# An antibody Fv against ABC-three component system middle component 6

The starting design is an antibody Fv whose heavy chain (HC) and light chain (LC) sit across a helix and the following loop of ABC-three component system middle component 6, from Pseudomonadaceae.

Target sequence: MSMLTLDSDPVLNPVNIGAELISFMLSKESNRFQLDDLYRFVQGRFSVSYDVFAYTMDWLYLIGAVDMDERGVVQYAP

Starting design: VH: EVQLVQSGAEVKKPGESLKISCKGSGYDFTKSIIGWVRQMPGKGLEWMGLIIPILSGIEYSPSFQGQVTISADKSITTAYLQWSSLKASDTAMYYCARLEKDGGLRVRSWGQGTLVTVSS VL: DIVMTQTPLSSPVTLGQPASISCRSSQSLTDSDGLVHLSWLQQRPGQPPRLLIYEGSNRVSGVPDRFSGSGAGTDFTLKISRVEAEDVGVYYCMQNVLGKITFGGGTKVEIK

Co-folded model of the target and the binder:
């Protein structure tokens, strides 16, 4: 199952992916991001599956780093 | 009032360890990114790296990867810069900086600096 | 990664005369949003740095209007229209594309 097969490289863990996502969001003037645009950013950087990306986004939401709405709009929350 | 207060000056010998601190107050520590900057005597500013406290995410400048450890303790709103074995070339002023999103990413405040002197 | 080259290294200036500092980056600092990832810092003697200009041309509140930033892409300029004694110090450009910060080498402004 490709979505459960992560590269064993420590750089691909949710903390590292989350840090790159936050850095991307902080670099932009807007604080409103489409979930698809965030996915394309990390997919281009890390070759991460959507399931790993979704897990990372859920974790960022849980710790309060981002807010998300039902329409897939993400904001840097802190 | 927003403040970054760094630990005091240090005089060390080569091979010794050191951990210096940057304590923030007057702002939400989790909204900020803390960066570290080195300035060797008579030289310019060098970016060392940063920490994103809310997720404990750390990014190092390539020149400093493996040379120092950046960390933070959210419970006391403090960031740290640490050496396991100091060299004479580590003699410098070290600043912490607070970055926040305001549109793009912006440097908001600076610590007063910590002078580290490593002499043989 | 991104190299920042500042000129001149030293700018001795007669009091009341203008100063101009150039910064060149190895890559464009203007992103697809049009946001310019270039800041200018001032470091007075014996003090920590402070931010003067962000996003290429925006002055921080409290920075005198004799300071102005301009430029886009890879070429940027900080101008001081009439140098005052309090402007003595070292000026740095700083880029922060994707949080990957680098500084220019600095320009020392001094009164001659």
């Amino acid at each position: 199952m490709s979505m459960l097969t992560l590269d064993s490289d420590p750089v691909l863990n949710p903390v590292n992916i989350g840090a790159e996502l936050i850095s991307f969001m902080l670099s932009k003037e807007s604080n409103r991001f489409q979930l698809d645009d965030l996915y394309r950013f990390v997919q281009g950087r890390f070759s991460v599956s959507y399931d790993v990306f979704a897990y990372t986004m859920d974790w960022l939401y849980l710790i309060g780093a981002v807010d998300m709405d039902e329409r897939g709009v993400v904001q840097y929350a802190p | 009032e927003v403040q970054l207060v760094q630990s005091g000056a240090e005089v060390k010998k080569p091979g010794e360890s050191l951990k210096i601190s940057c304590k923030g107050s007057g702002y939400d520590f989790t909204k900020s990114i803390i960066g570290w900057v080195r300035q060797m005597p008579g030289k310019g500013l060098e970016w060392m790296g940063l920490i994103i406290p809310i997720l404990s995410g750390i990014e190092y400048s390539p020149s400093f990867q493996g040379q120092v450890t950046i960390s933070a303790d959210k419970s006391i709103t403090t960031a740290y810069l640490q050496w396991s074995s100091l060299k004479a070339s580590d003699t410098a002023m070290y600043y912490c900086a607070r970055l926040e999103k305001d549109g793009g990413l912006r440097v908001r405040s600076w610590g007063q600096g910590t002078l580290v002197t490593v002499s043989s | 990664d991104i190299v920042m080259t500042q000129t001149p290294l030293s700018s001795p200036v007669t009091l009341g005369q203008p100063a101009s500092i150039s910064c060149r980056s190895s890559q464009s600092l203007t992103d697809s949003d049009g946001l310019v990832h270039l800041s200018w810092l001032q470091q007075r003697p014996g003090q920590p740095p402070r931010l003067l200009i962000y996003e290429g041309s925006n002055r921080v509140s409290g920075v005198p209007d004799r300071f102005s930033g301009s430029g886009a892409g890879t070429d940027f300029t900080l101008k001081i229209s009439r140098v005052e004694a309090e402007d003595v110090g070292v000026y740095y450009c700083m880029q922060n594309v994707l949080g990957k910060i680098t500084f220019g080498g600095g320009t020392k402004v001094e009164i001659k």

Numbering is sequential along each chain. HC I52 and L55 cover target A19 and I22, while HC I33 and L105 meet target L26. HC K101 hydrogen-bonds to the backbone of target M25, K28 and S30. The light chain touches target F24 and S27 through E29, with salt bridges to target E20 and K28. All structures and outcomes here are computed predictions, unverified by measurement.

## CDR-H2 and CDR-H3

The takeaway for HC L55D/K101N is that predicted binding deteriorates relative to the starting design, which serves as the reference. HC L55 originally lies against target G18, A19, I22 and W59, and HC K101 supplements its hydrogen bonds by touching target L26, N31 and Y76. The mutant cannot be placed reliably. A charge in a hydrophobic patch and a shorter reach to the backbone are both plausible costs, but their effects cannot be separated.

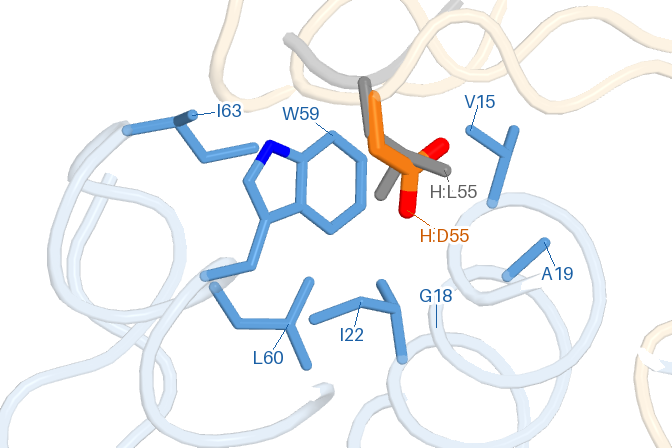
HC L55D overlaid on the earlier pose near target A19, I22 and W59, with the old side chain gray, the new one orange and target residues blue. Only one of the repeated predictions is pictured each time, with dashes for its possible hydrogen bonds; some don't hold up in repeat predictions, and the text doesn't count them.

On this prediction, HC G104K would make binding much weaker. The glycine only grazes target L26, K28 and E29, and the mutant has no dependable pose. CDR-H3 may need glycine's small size or backbone flexibility here.

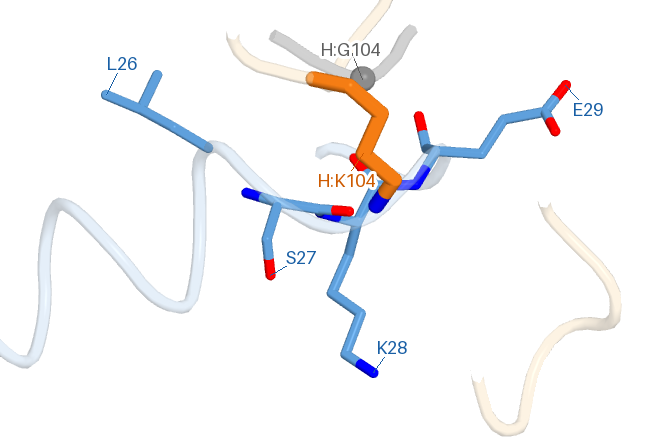
HC G104K overlaid on the earlier pose, beside target L26 through E29.

## CDR-L1 and the hydrophobic patch

The predicted affinity of LC H37F, set against the reference, comes out behind. Histidine rests on target S27 and hydrogen-bonds to its backbone. Phenylalanine keeps a ring but cannot make that bond, a possible explanation, although the mutant's placement is uncertain.

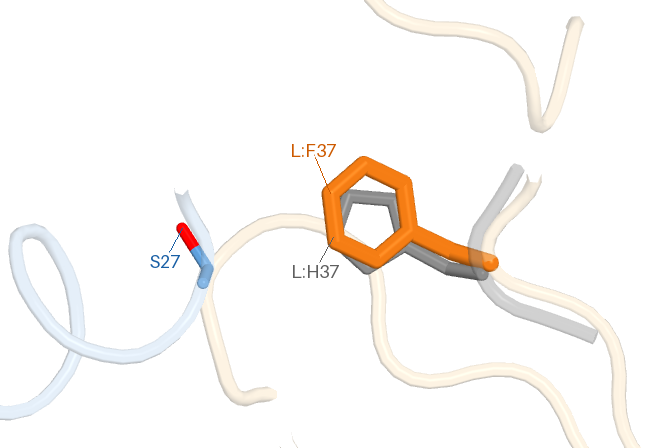
LC H37F beside target S27.

For HC L55I with LC L35F, the takeaway is that modelled binding improves. HC I55 keeps target A19, I22 and W59 but leaves G18, while LC F35 keeps target E29 but leaves K28. Isoleucine preserves the hydrophobic character of its patch and phenylalanine offers the target loop a broader face, but neither can be credited alone. Both substitutions enter the reference.

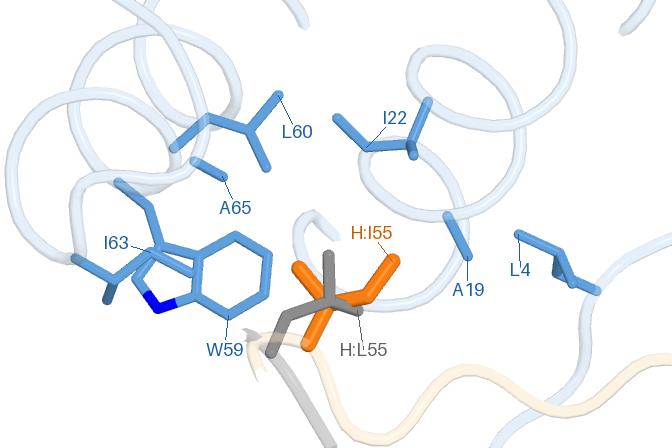
HC L55I among target residues including A19, I22 and W59.

HC I33L is predicted to make binding stronger. Both side chains lie against target L26 from CDR-H1. Elsewhere, HC I55 reaches target G18, HC E59 touches target A19, and LC H37 recovers its bond to the target S27 backbone. Leucine's different branching may let the neighbouring loops settle more closely. This mutant becomes the reference.

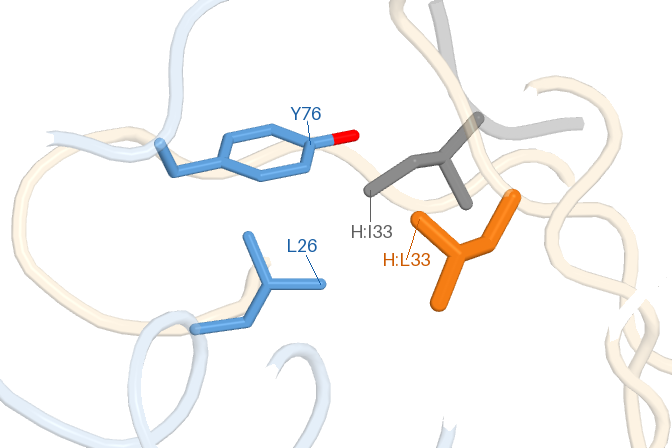
HC I33L with target L26 and Y76.

## Along the target helix and loop

In computed affinity, HC E59Y falls behind the reference. Glutamate touches target A19 and hydrogen-bonds to target S23 and the E20 backbone, despite lying near E20's negative charge. Tyrosine removes that repulsion, contacts all three residues, and bonds to E20 and the backbones of A19 and E20. However, the S23 bond disappears, LC K100 loses its salt bridge to target E20, and LC E55 approaches the like-charged target E29. These costs may outweigh the local gains.

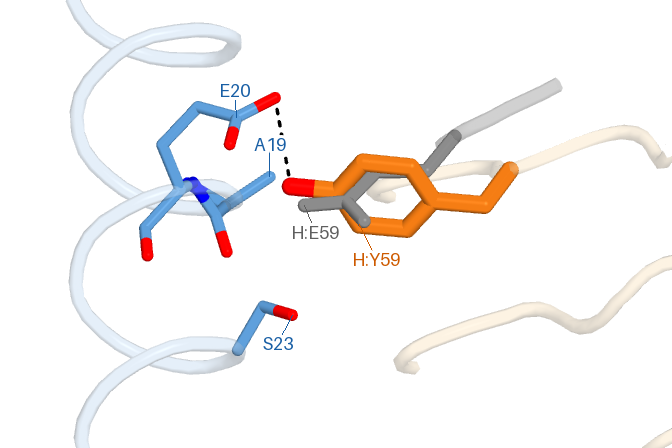
HC E59Y beside target A19, E20 and S23.

The takeaway for HC K101W is that predicted binding deteriorates sharply. Lysine's slender chain delivers an amine to the backbone of target M25, K28 and S30. No trustworthy pose emerges with tryptophan, whose rigid ring probably cannot reproduce this arrangement. The earlier asparagine mutant is consistent with a need for lysine's reach and bonding.

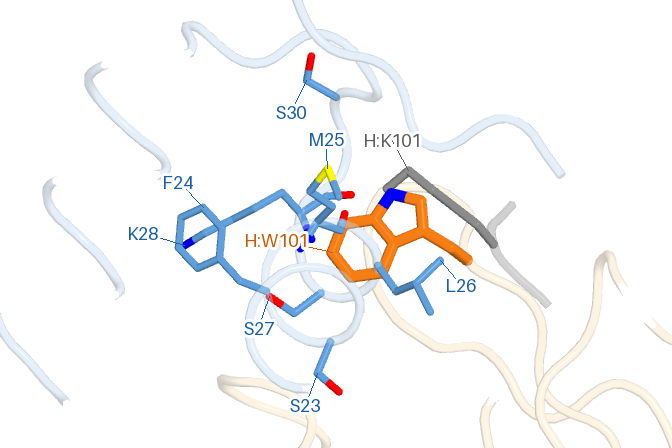
HC K101W overlaid on the earlier pose, near target M25, L26, K28 and S30.

On this prediction, LC F35T would leave binding about the same. Threonine gives up most of the ring's contact with target E29. Meanwhile, LC D33 trades repulsion from E29 for a bond to its backbone, and LC D31 settles against target K28, though LC E55 nears E29's charge. Gains and losses may cancel, and the reference keeps phenylalanine.

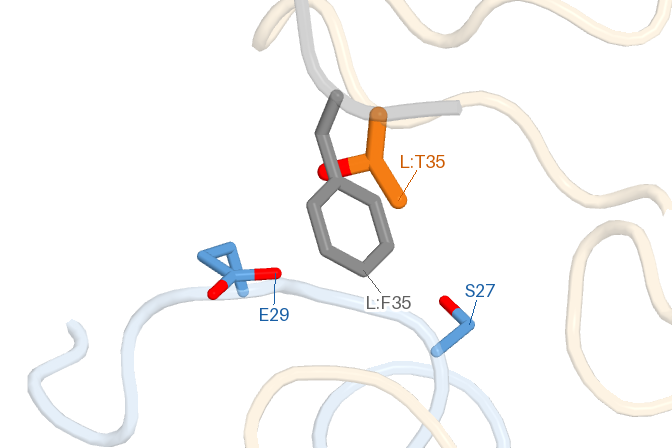
LC F35T with target S27 and E29.

## CDR-H2 and the interface rim

Set against the reference, HC I52L comes out behind in predicted affinity. Isoleucine covers target A19 and I22, whereas leucine meets target L4 and I22. The pose shifts, separating HC I55 from target G18 and HC E59 from target A19. Although repulsion between HC E59 and target E20 eases, isoleucine's shape appears to seat the loop better on this helix.

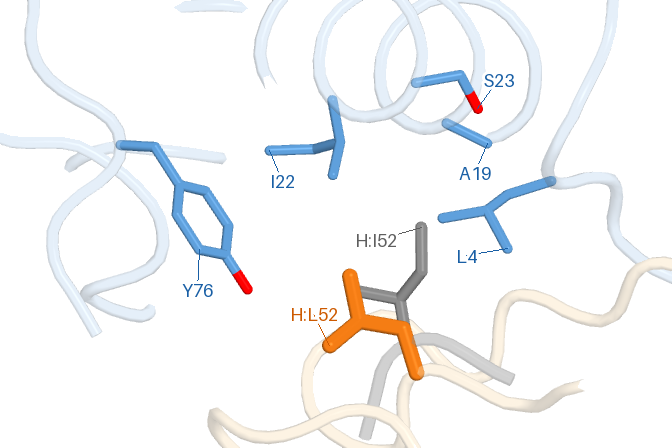
HC I52L near target L4, A19 and I22.

For HC S56R, the takeaway is that computed binding deteriorates. Serine and arginine both merely brush target V15, so direct contacts do not explain the result.

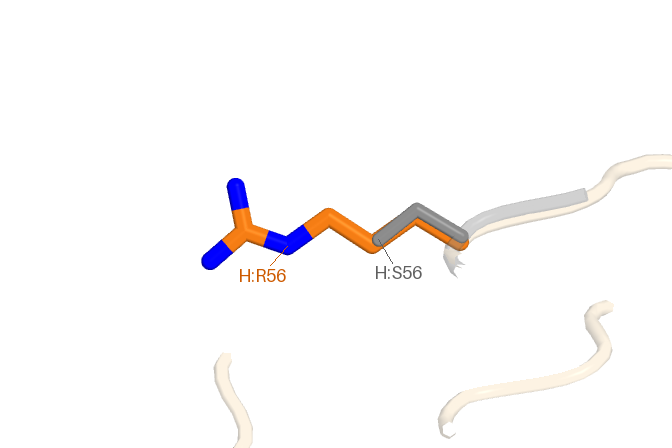
HC S56R, with no target residue close enough to draw.

HC T30W is expected to make little difference to binding. Like threonine, tryptophan only skims target Y76 and P78, so its extra surface apparently goes unused. LC H37 loses its bond to the target S27 backbone, and the reference stays unchanged.

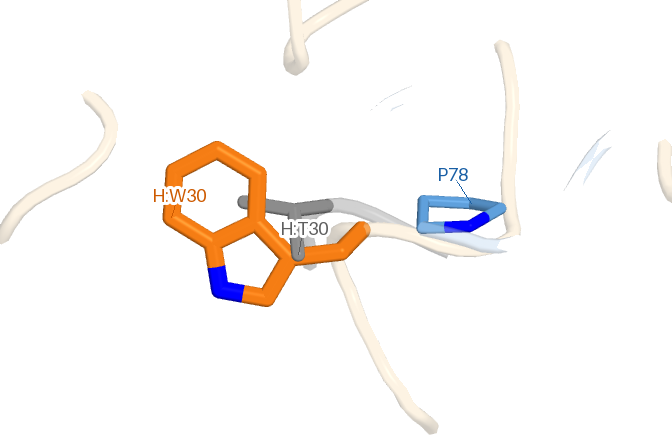
HC T30W beside target P78.

The modelled affinity of LC F35K comes out roughly even with the reference. A salt bridge replaces ring packing at target E29, LC S32 bonds to target K28, and repulsion between LC D33 and target E29 eases. Against this, LC K100 nears the positive target R45, HC K101 leaves target N31, and LC H37 loses its backbone bond to target S27. The position seems tolerant of varied chemistry, and phenylalanine stays.

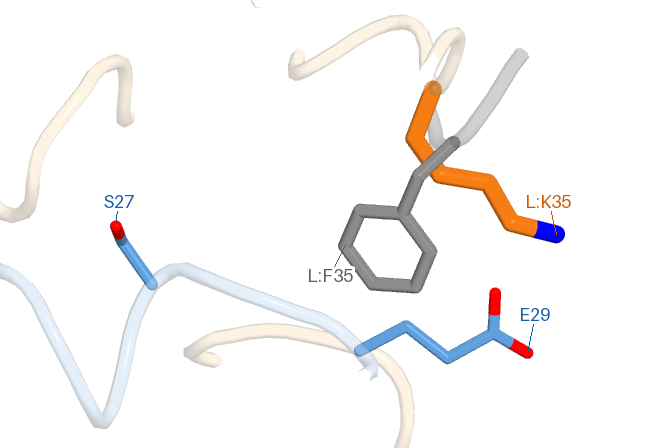
LC F35K with target S27 and E29.

The takeaway for HC S56E is that predicted binding improves. Glutamate, like serine, scarcely reaches target V15, and LC H37 loses its hold on target S27, so contacts offer no explanation. The target sequence is acidic overall, which also argues against simple net-charge attraction as the reason glutamate fares better than arginine. The substitution joins the reference.

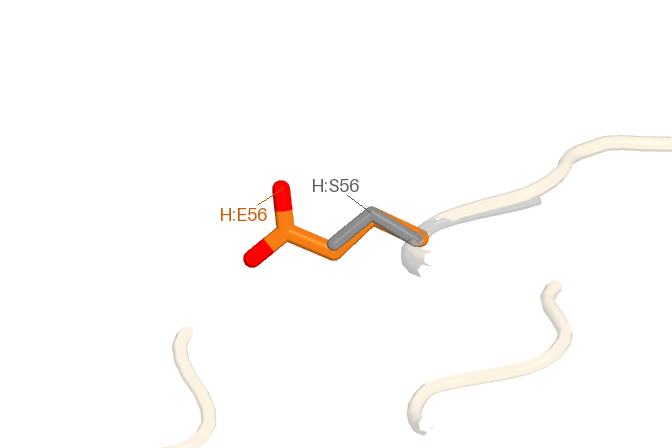
HC S56E, with no target residue within drawing distance.

## CDR-H2 and the CDR3 loops

On this prediction, HC P53L/G103R would make binding weaker. Neither residue at HC position 53 contacts the target steadily. HC G103 lightly touches target L26, K28 and E29, whereas arginine lies against E29 and forms a salt bridge with it. LC H37 also regains contact with target S27. Replacing proline or glycine may disturb loop shape enough to outweigh these gains, but the pair does not reveal which is responsible.

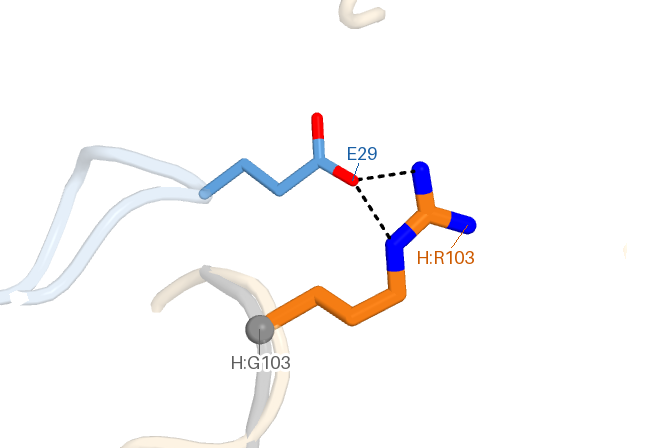
HC G103R beside target E29.

The predicted affinity of LC G99T comes out ahead of the reference. Glycine hardly touches target S23 and S27, while threonine hydrogen-bonds to S23 and fits against S23 and L26. Its hydroxyl and methyl groups plausibly suit this partly polar, partly hydrophobic spot. LC D31 also regains its salt bridge to target K28, LC H37 returns to target S27, and repulsion between LC D33 and target E29 eases. The substitution is carried forward.

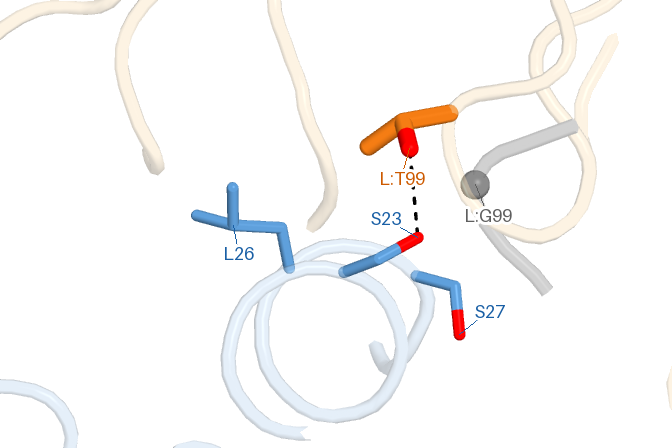
LC G99T with target S23, L26 and S27.

## The whole interface

The best design overall carries HC I33L/L55I/S56E and LC L35F/G99T. Its interface is modelled with confidence, and its predicted binding is far better than that of the starting design.

Final design: VH: EVQLVQSGAEVKKPGESLKISCKGSGYDFTKSLIGWVRQMPGKGLEWMGLIIPIIEGIEYSPSFQGQVTISADKSITTAYLQWSSLKASDTAMYYCARLEKDGGLRVRSWGQGTLVTVSS VL: DIVMTQTPLSSPVTLGQPASISCRSSQSLTDSDGFVHLSWLQQRPGQPPRLLIYEGSNRVSGVPDRFSGSGAGTDFTLKISRVEAEDVGVYYCMQNVLTKITFGGGTKVEIK

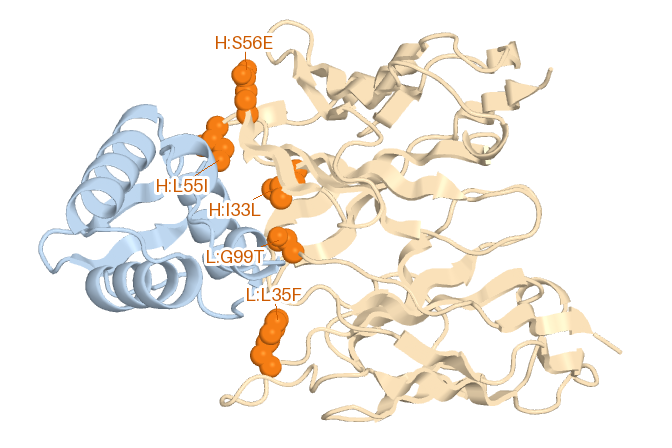
The final complex, with the target pale blue, the binder pale orange and side chains that differ from the start as orange spheres.

The predictions favor closely fitted aliphatic side chains over the target's hydrophobic surface: HC I52 and I55 on target A19 and I22, with I55 also reaching target W59, and HC L33 and L105 on target L26. Branching matters, since leucine is preferred at HC 33 and isoleucine at HC 52. LC L98 extends this cover to target F24 and F41.

They also favor polar groups placed for hydrogen bonding: HC K101 at the backbone of target M25, K28 and S30, LC T99 at target S23, and LC H37 at target S27, though that last bond comes and goes. At the rim, LC 35 accepts phenylalanine, threonine or lysine, and HC 56 prefers glutamate for reasons the contacts leave open.

The predictions argue most strongly against tryptophan at HC 101 and lysine at HC 104, where glycine is preferred. They also disfavor arginine at HC 56, tyrosine at HC 59, phenylalanine at LC 37, and the HC pairs L55D/K101N and P53L/G103R. Added contacts appear to help only when the rest of the interface keeps its fit.